# Reshaping an antibody against ThiS

The target is the thiamine biosynthesis protein ThiS from Verrucomicrobiota. Its site spans nonpolar strand residues, a helix and neighboring loops, including the C-terminal tail.

Target sequence: MIKITANGETFSIAEALPLPDFLAERGQAPERVIVERNGEALTQSETKAATLAQGDVLEIVRIVAGG

Starting antibody Fv: VH: EVQLVQSGAEVKKPGSSVKVSCKASGGTATVIDTSWVRQAPGQGLEWMGVIFPLLEATDYAQKFQGRVTITADESTSTAYMELSSLRSEDTAVYYCARLYLLSRNHLKLYWGQGTLVTVSS VL: NFMLTQPHSVSESPGKTVTISCTRSSGSIGSGGVQWYQQRPGSAPTTVIYRDSKRQSGVPDRFSGSIDSSSNSASLTISGLKTEDEADYYCQSGDDSNFQLVFGGGTKLTVL

The predicted pose of the binder on its target:
């Protein structure tokens, strides 16, 4: 188990969990969110390829019409 | 404080094109999207389209499909809207509106000052 | 696609409370989030409410937003009405299935 923070909330998750899988558990698809990981905004391709690590800090913004 | 500064007013002839810019100045955070909205004299707000730079995605209102192109240059913090085949009914004030992600998932939406485009023969 | 319907105008006296409605024609009002913009004559719009009920920084707490699922509508409520609140107000939402945005037709608020 590793610990990450997403939108100010702490999660205990499996080691090396793919970011898309974490998003799917929260009902989100990579093409429907913007993720800032450890202060770095990820492109869609980077989001689809990312693997979460101990201490990762995420800011996740769901893309809906109108913001 | 972020400010959005748009390019200056333009007078155009029917059939021509216009390209309006929207540049952010001041401190910035991650840009989520940039929308373009216009307002004809005495009328309401009309959405034209949006760009999500990080998603590499754009979408346009059906009315403008084929005439509008929205782009962004991240290196200069500038978005552009180009409208082609101009008609007199395209006379309007054109606004950009940008959504920023600030720290701790704090969002803030900024509007540019508007750009008057006058289409007349 | 759907439409957002606002009353064309509303008026109320200083110090009173006004509510501006925004009714969605099809699909759920809450599915895409609702924003509210204020536009004074000759000025660019400014955001007052985003994501249904959140005030943008710098907006007085006498402005509030809400959703009513039963009438499929959103509301902007302005209490303690001031003459400086006289403006056009637009609601805006969109469809979760795409990135299309929809604006209401706008409401002219007169403070008498």
């Amino acid at each position: 188990m590793i610990k990450i923070t997403a939108n100010g909330e702490t999660f205990s998750i499996a080691e090396a969990l793919p970011l898309p899988d974490f998003l799917a558990e929260r009902g989100q698809a990579p093409e429907r969110v913007i993720v800032e990981r450890n202060g770095e905004a990820l492109t869609q391709s980077e989001t689809k390829a990312a693997t979460l690590a101990q201490g990762d800090v995420l800011e996740i913004v769901r893309i809906v019409a109108g913001g | 404080e972020v400010q959005l500064v748009q390019s200056g007013a333009e007078v155009k002839k029917p059939g021509s094109s216009v390209k309006v810019s929207c540049k952010a100045s001041g401190g910035t955070a991650t840009v989520i999207d940039t929308s373009w909205v216009r307002q004809a004299p005495g009328q309401g707000l009309e959405w034209m389209g949006v760009i999500f730079p990080l998603l590499e995605a754009t979408d346009y209102a059906q009315k403008f499909q084929g005439r509008v192109t929205i782009t962004a240059d991240e290196s200069t913090s500038t978005a552009y809207m180009e409208l082609s085949s101009l008609r007199s009914e395209d006379t309007a004030v054109y606004y950009c509106a940008r959504l920023y992600l600030l720290s701790r998932n704090h969002l803030k939406l900024y509007w540019g000052q508007g750009t008057l485009v006058t289409v007349s023969s | 696609n759907f439409m957002l319907t606002q009353p064309h105008s509303v008026s109320e006296s200083p110090g009173k409370t006004v509510t501006i409605s925004c009714t969605r024609s099809s699909g759920s009002i809450g599915s895409g989030g609702v924003q509210w913009y204020q536009q004074r004559p000759g000025s660019a719009p400014t955001t007052v409410i985003y994501r249904d009920s959140k005030r943008q920084s710098g907006v007085p707490d006498r402005f509030s937003g809400s959703i009513d699922s039963s009438s499929n509508s959103a509301s902007l409520t302005i209490s303690g009405l001031k003459t400086e609140d006289e403006a056009d107000y637009y609601c805006q939402s969109g469809d979760d299935s795409n990135f299309q945005l929809v604006f209401g037709g706008g409401t002219k608020l007169t403070v008498l």

All structures are computer models, and every effect on binding is predicted from them rather than measured. H: and L: mark the antibody's heavy and light chains, and target residues have no prefix. Numbering is sequential along each chain. Each step modifies the reference, the best design so far.

## Heavy-chain loops and their surroundings

Q: Say we engineer H:p.Arg104Asn into the binder. Gain, loss, or no real change in binding?

A: A predicted gain, and this becomes the reference. The CDR-H3 arginine only grazes Glu59, and asparagine has no stable partner. H:Leu54 picks up Thr43, but the contacts offer no clear explanation.

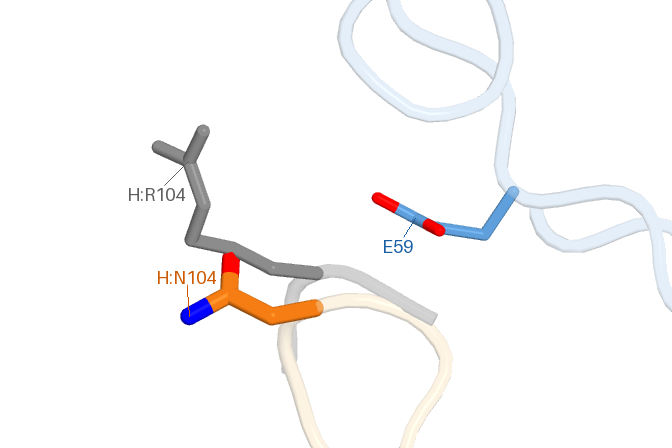
H:p.Arg104Asn near Glu59, with the old side chain gray, the new one orange and target residues blue. Here and below, any dashes link polar atoms that lie close in one sampled model; the text goes by what most predictions agree on, which may be fewer bonds.

Q: Judge H:p.Leu54Trp + H:p.Asn104Pro + H:p.Asn105Ser + L:p.Gly32Thr: does binding drop?

A: Yes, predicted binding drops sharply, and the complex cannot be modelled reliably. In the reference, H:Leu54 of CDR-H2 rests against Ile34 and Thr43 and pairs backbones with Gln44. Tryptophan may be too bulky there, though any of the substitutions could be responsible.

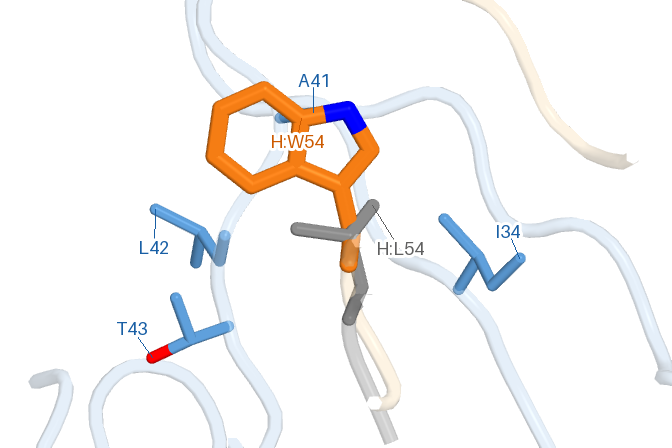
H:p.Leu54Trp beside Ile34, Ala41 and Thr43.

Q: Relative to the reference, would H:p.Leu99Arg be expected to raise or lower binding?

A: Raise it, most likely, so it is kept. Arginine preserves this CDR-H3 position's packing against Gly67 and adds hydrogen bonds to the Val64 and Gly67 backbones. Its long, donor-rich side chain probably suits the tail's exposed oxygens.

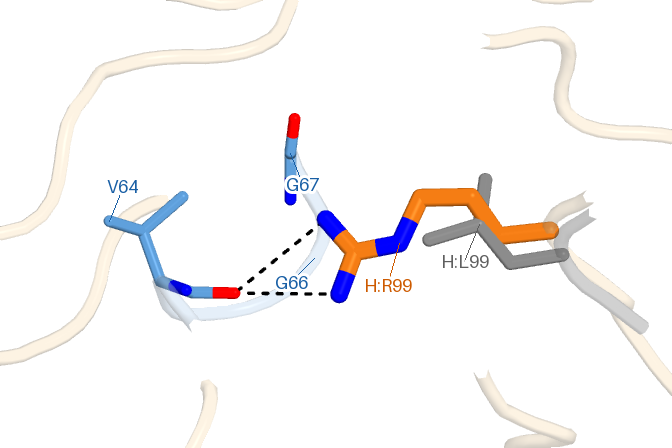
H:p.Leu99Arg with Val64, Gly66 and Gly67.

Q: Suppose H:p.Thr30Glu is introduced. What happens to binding?

A: It is predicted to weaken. This CDR-H1 position still touches Ala41 but loses its hydrogen bond to Glu36, and H:Arg99 releases Gly67. The two glutamates may repel, outweighing new CDR-H2 bonds to Gln44 and Ser45.

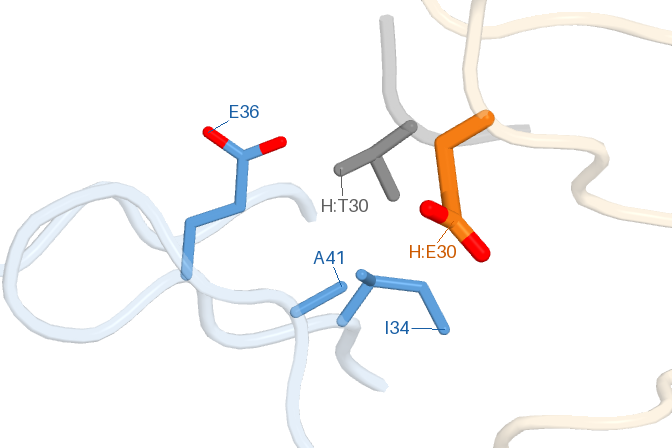
H:p.Thr30Glu near Ile34, Glu36 and Ala41.

Q: Say we make H:p.Ile32Trp + H:p.Leu55Tyr + H:p.Asn105His. Gain, loss, or no real change?

A: A large predicted loss, with no dependable bound structure. In the reference, H:Ile32 covers Ile34 and Val61, H:Leu55 covers Ile34 and Ile63, and the H:Asn105 backbone bonds to Glu59. Together, the rings may overcrowd this surface.

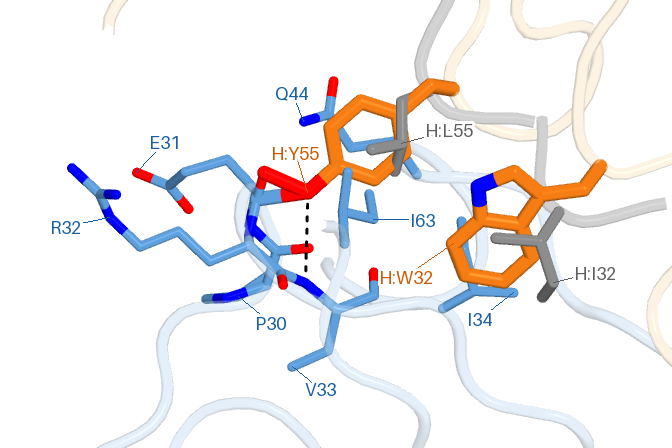
H:p.Leu55Tyr + H:p.Ile32Trp around Ile34, Gln44 and Ile63.

Q: Judge H:p.Phe52Leu: does binding drop?

A: No, predicted binding holds about steady, and the reference stays. The smaller CDR-H2 side chain gives up most of its contact with Ile63. Hydrogen bonds gained at Gln44 and Ser45 may offset those lost at Arg62 and Gly67.

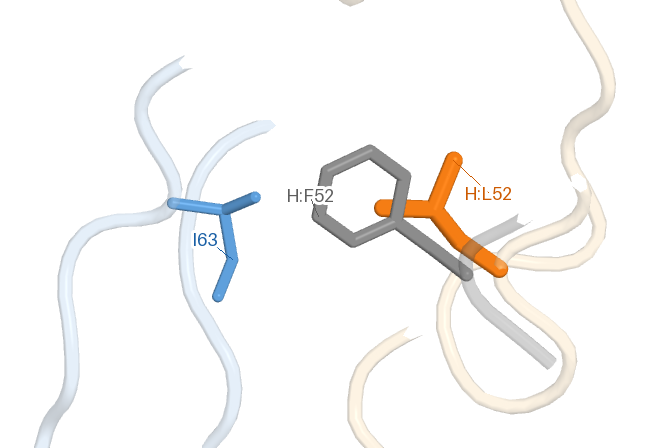
H:p.Phe52Leu next to Ile63.

## CDR-L3 and the target's tail

Q: Would H:p.Leu55Pro + H:p.Asn104Arg + L:p.Ser93Arg + L:p.Leu101Tyr be expected to raise or lower binding?

A: Lower it greatly, most likely, and no trustworthy placement emerges. The set undoes the first step and replaces both H:Leu55, on Ile34 and Ile63, and L:Leu101, on Ala65 and Gly66. Proline might distort CDR-H2, but its effect is not isolated.

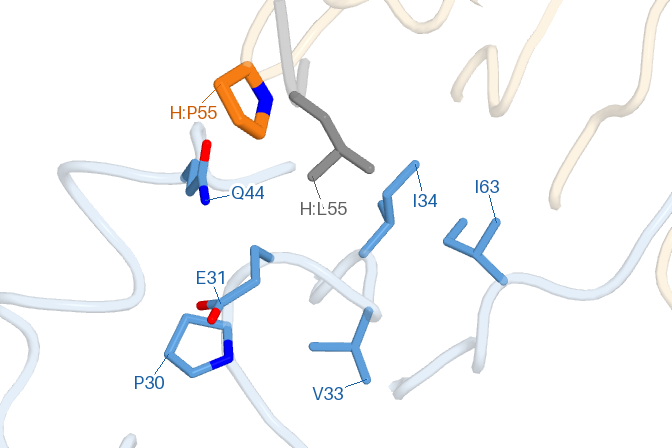
H:p.Leu55Pro, overlaid on the reference's pose, near Ile34, Gln44 and Ile63.

Q: Suppose L:p.Phe99Arg goes in. What happens to binding?

A: It is expected to weaken. Phenylalanine lies against Arg32 and Ile63, whereas arginine keeps only Ile63, and the L:Asp96 backbone also loses its bond to Arg32. A positive charge is probably unwelcome beside that target arginine.

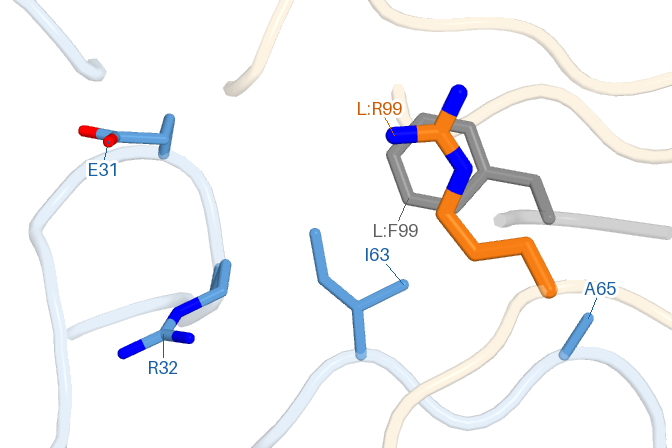
L:p.Phe99Arg with Arg32, Ile63 and Ala65.

Q: Say we engineer H:p.Asn105Glu + L:p.Asp52Asn + L:p.Gln56Pro + L:p.Asp96Glu. Gain, loss, or no real change?

A: A large computed loss. The L:Asp96 salt bridge to Arg62 and backbone bond to Arg32 disappear. So does the H:Asn105 backbone bond to Glu59, which may repel the incoming glutamate. Neither CDR-L2 position makes lasting contact, before or after.

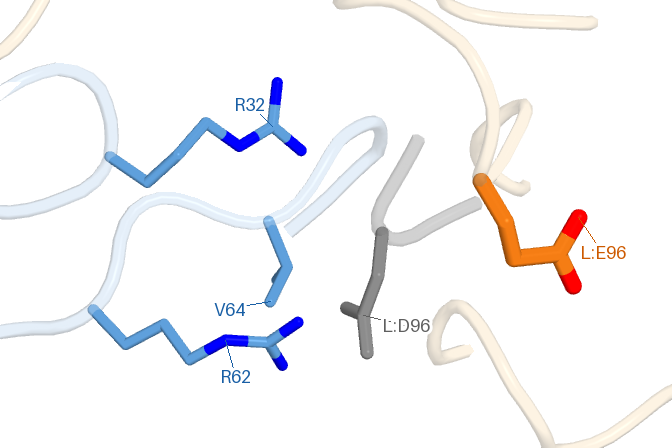
L:p.Asp96Glu near Arg32, Arg62 and Val64.

Q: Judge H:p.Thr30Ile + L:p.Gly32Val + L:p.Asp96Glu + L:p.Phe99Trp: does binding drop?

A: No, predicted binding climbs, and all four carry forward. L:Trp99 keeps Arg32 and Ile63 while extending over Val64 and Ala65. H:Ile30 trades the Glu36 hydrogen bond for contact with Ile34, and L:Val32 only brushes the tail. Broader nonpolar packing may compensate for the salt bridge that L:Glu96 lacks.

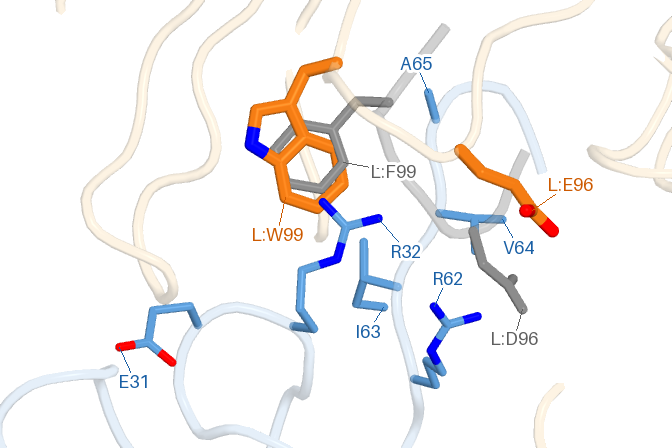
L:p.Phe99Trp + L:p.Asp96Glu beside Arg32 and Arg62 through Ala65.

## CDR-H2 and CDR-L3 across the site

Q: Would H:p.Phe52Leu + H:p.Ala57Thr + H:p.His106Ile be expected to raise or lower binding?

A: Raise it, most likely, making this the reference. H:Leu52 eases off Ile63, H:Thr57 skims Gln44, and H:Leu55 shifts from Ile63 to Glu31. H:Ile106, like the histidine, has no steady partner. These contacts do not explain the gain.

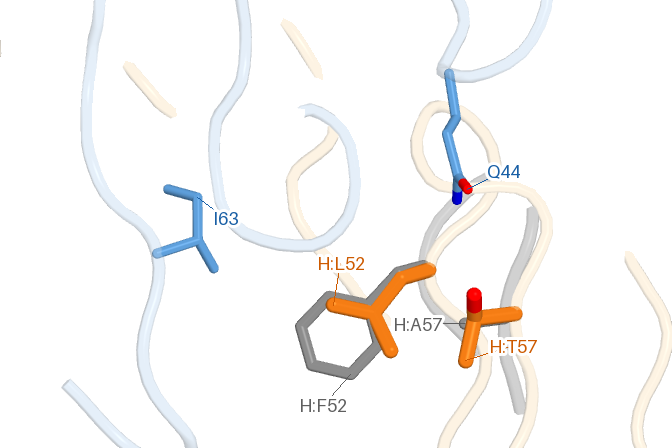
H:p.Phe52Leu + H:p.Ala57Thr with Gln44 and Ile63.

Q: Suppose H:p.Leu55Tyr + L:p.Trp99Phe + L:p.Leu101Tyr are introduced. What happens?

A: Modelled binding weakens severely. H:Tyr55 adds packing against Ile34 and Gln44, but L:Phe99 and L:Tyr101 scarcely reach the tail that their predecessors cover. That lost coverage is a plausible cause.

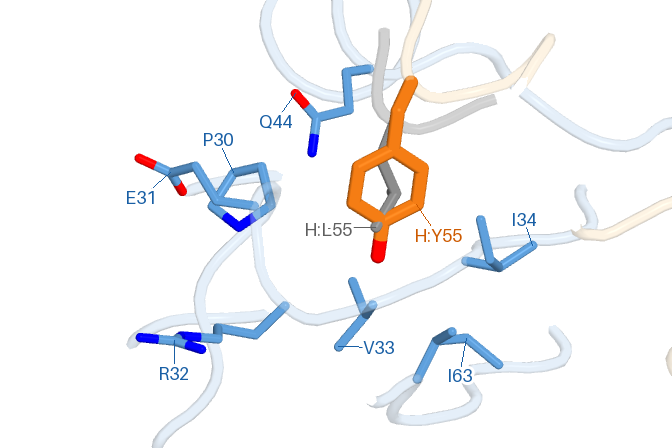
H:p.Leu55Tyr among Glu31, Ile34 and Gln44.

Q: Say we make H:p.Leu54Ile + L:p.Gln92His + L:p.Glu96Tyr + L:p.Gln100Met. Gain, loss, or no real change?

A: A heavy predicted loss, although L:His92 settles against Gly66 and L:Tyr96 against Arg62 and Val64. H:Ile54 loses Ala41 and Thr43, perhaps because it branches closer to the backbone. L:Trp99 slips off Val64, while L:Met100 remains peripheral.

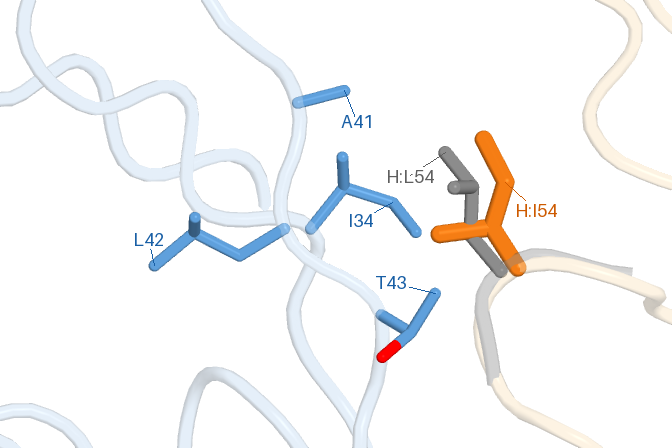
H:p.Leu54Ile near Ile34, Ala41 and Thr43.

Q: Judge H:p.Ile30Ser + H:p.Leu52Phe + L:p.Asn98Trp: does binding drop?

A: Yes, it is predicted to drop steeply. H:Phe52 regains Ile63, but the small, polar H:Ser30 hardly reaches Ala41, and L:Trp98 adds no firm contact. H:Leu55 also loses Glu31 and L:Trp99 loses Val64, so the cause may be shared.

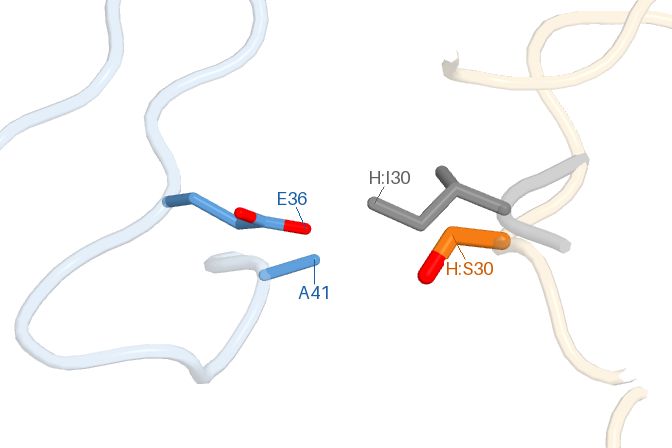
H:p.Ile30Ser beside Glu36 and Ala41.

Q: Would L:p.Trp99Ile be expected to raise or lower binding?

A: Lower it greatly, most likely. Tryptophan spans Arg32, Ile63, Val64 and Ala65, while isoleucine merely grazes Ile63 and Ala65. This lone substitution suggests that a broad ring matters beyond simple hydrophobicity.

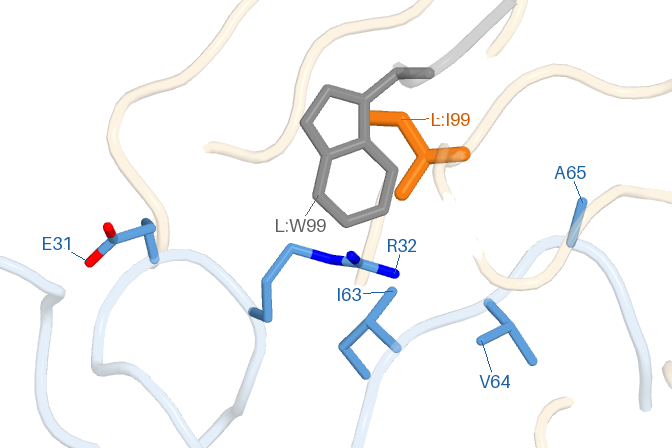
L:p.Trp99Ile with Arg32, Ile63, Val64 and Ala65.

Q: Suppose H:p.Leu54Ile + H:p.Glu56Arg + L:p.Arg51Lys + L:p.Leu101Thr go in. What happens?

A: Predicted binding weakens sharply. H:Ile54 loses Ala41 and the backbone pairing with Gln44, H:Arg56 forfeits glutamate's bonds to Ser45, and L:Lys51 touches Gly67 without arginine's hydrogen bond. L:Thr101 retains Ala65. The combined loss of polar anchors probably contributes.

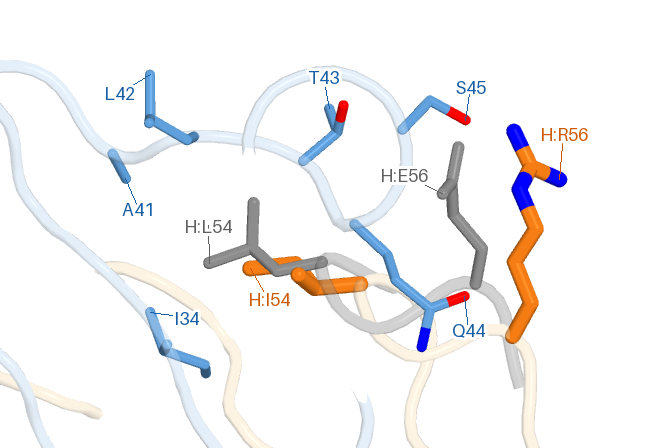
H:p.Leu54Ile + H:p.Glu56Arg near Ile34, Thr43, Gln44 and Ser45.

## The whole interface

The best design comes from the eleventh step, with a confidently modelled interface and far better predicted binding than the start. It carries H:p.Thr30Ile + H:p.Phe52Leu + H:p.Ala57Thr + H:p.Leu99Arg + H:p.Arg104Asn + H:p.His106Ile + L:p.Gly32Val + L:p.Asp96Glu + L:p.Phe99Trp.

Final sequence: VH: EVQLVQSGAEVKKPGSSVKVSCKASGGTAIVIDTSWVRQAPGQGLEWMGVILPLLETTDYAQKFQGRVTITADESTSTAYMELSSLRSEDTAVYYCARRYLLSNNILKLYWGQGTLVTVSS VL: NFMLTQPHSVSESPGKTVTISCTRSSGSIGSVGVQWYQQRPGSAPTTVIYRDSKRQSGVPDRFSGSIDSSSNSASLTISGLKTEDEADYYCQSGDESNWQLVFGGGTKLTVL

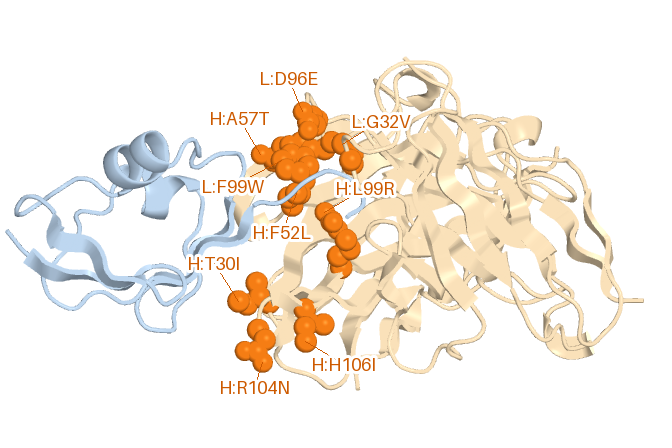
The final complex, with the target pale blue, the binder pale orange and side chains that differ from the start as orange spheres.

Along the tail, the predictions favor a broad aromatic ring, L:Trp99, and a long hydrogen-bond donor, H:Arg99. Single substitutions support both, as well as H:Asn104 over arginine. L:Gln35 and L:Arg51 supply further bonds to the tail's backbone.

Less directly, they favor aliphatic side chains at H:Ile30, H:Ile32 and H:Leu54 over Ile34 and Ala41, with H:Glu56 bonding to Ser45. They disfavor like charges facing Glu36 or Arg32, and shrinking L:Trp99. Aromatic replacements for H:Ile32, H:Leu54, H:Leu55 or L:Leu101, and isoleucine for H:Leu54, also look best avoided, though these appear only alongside other substitutions.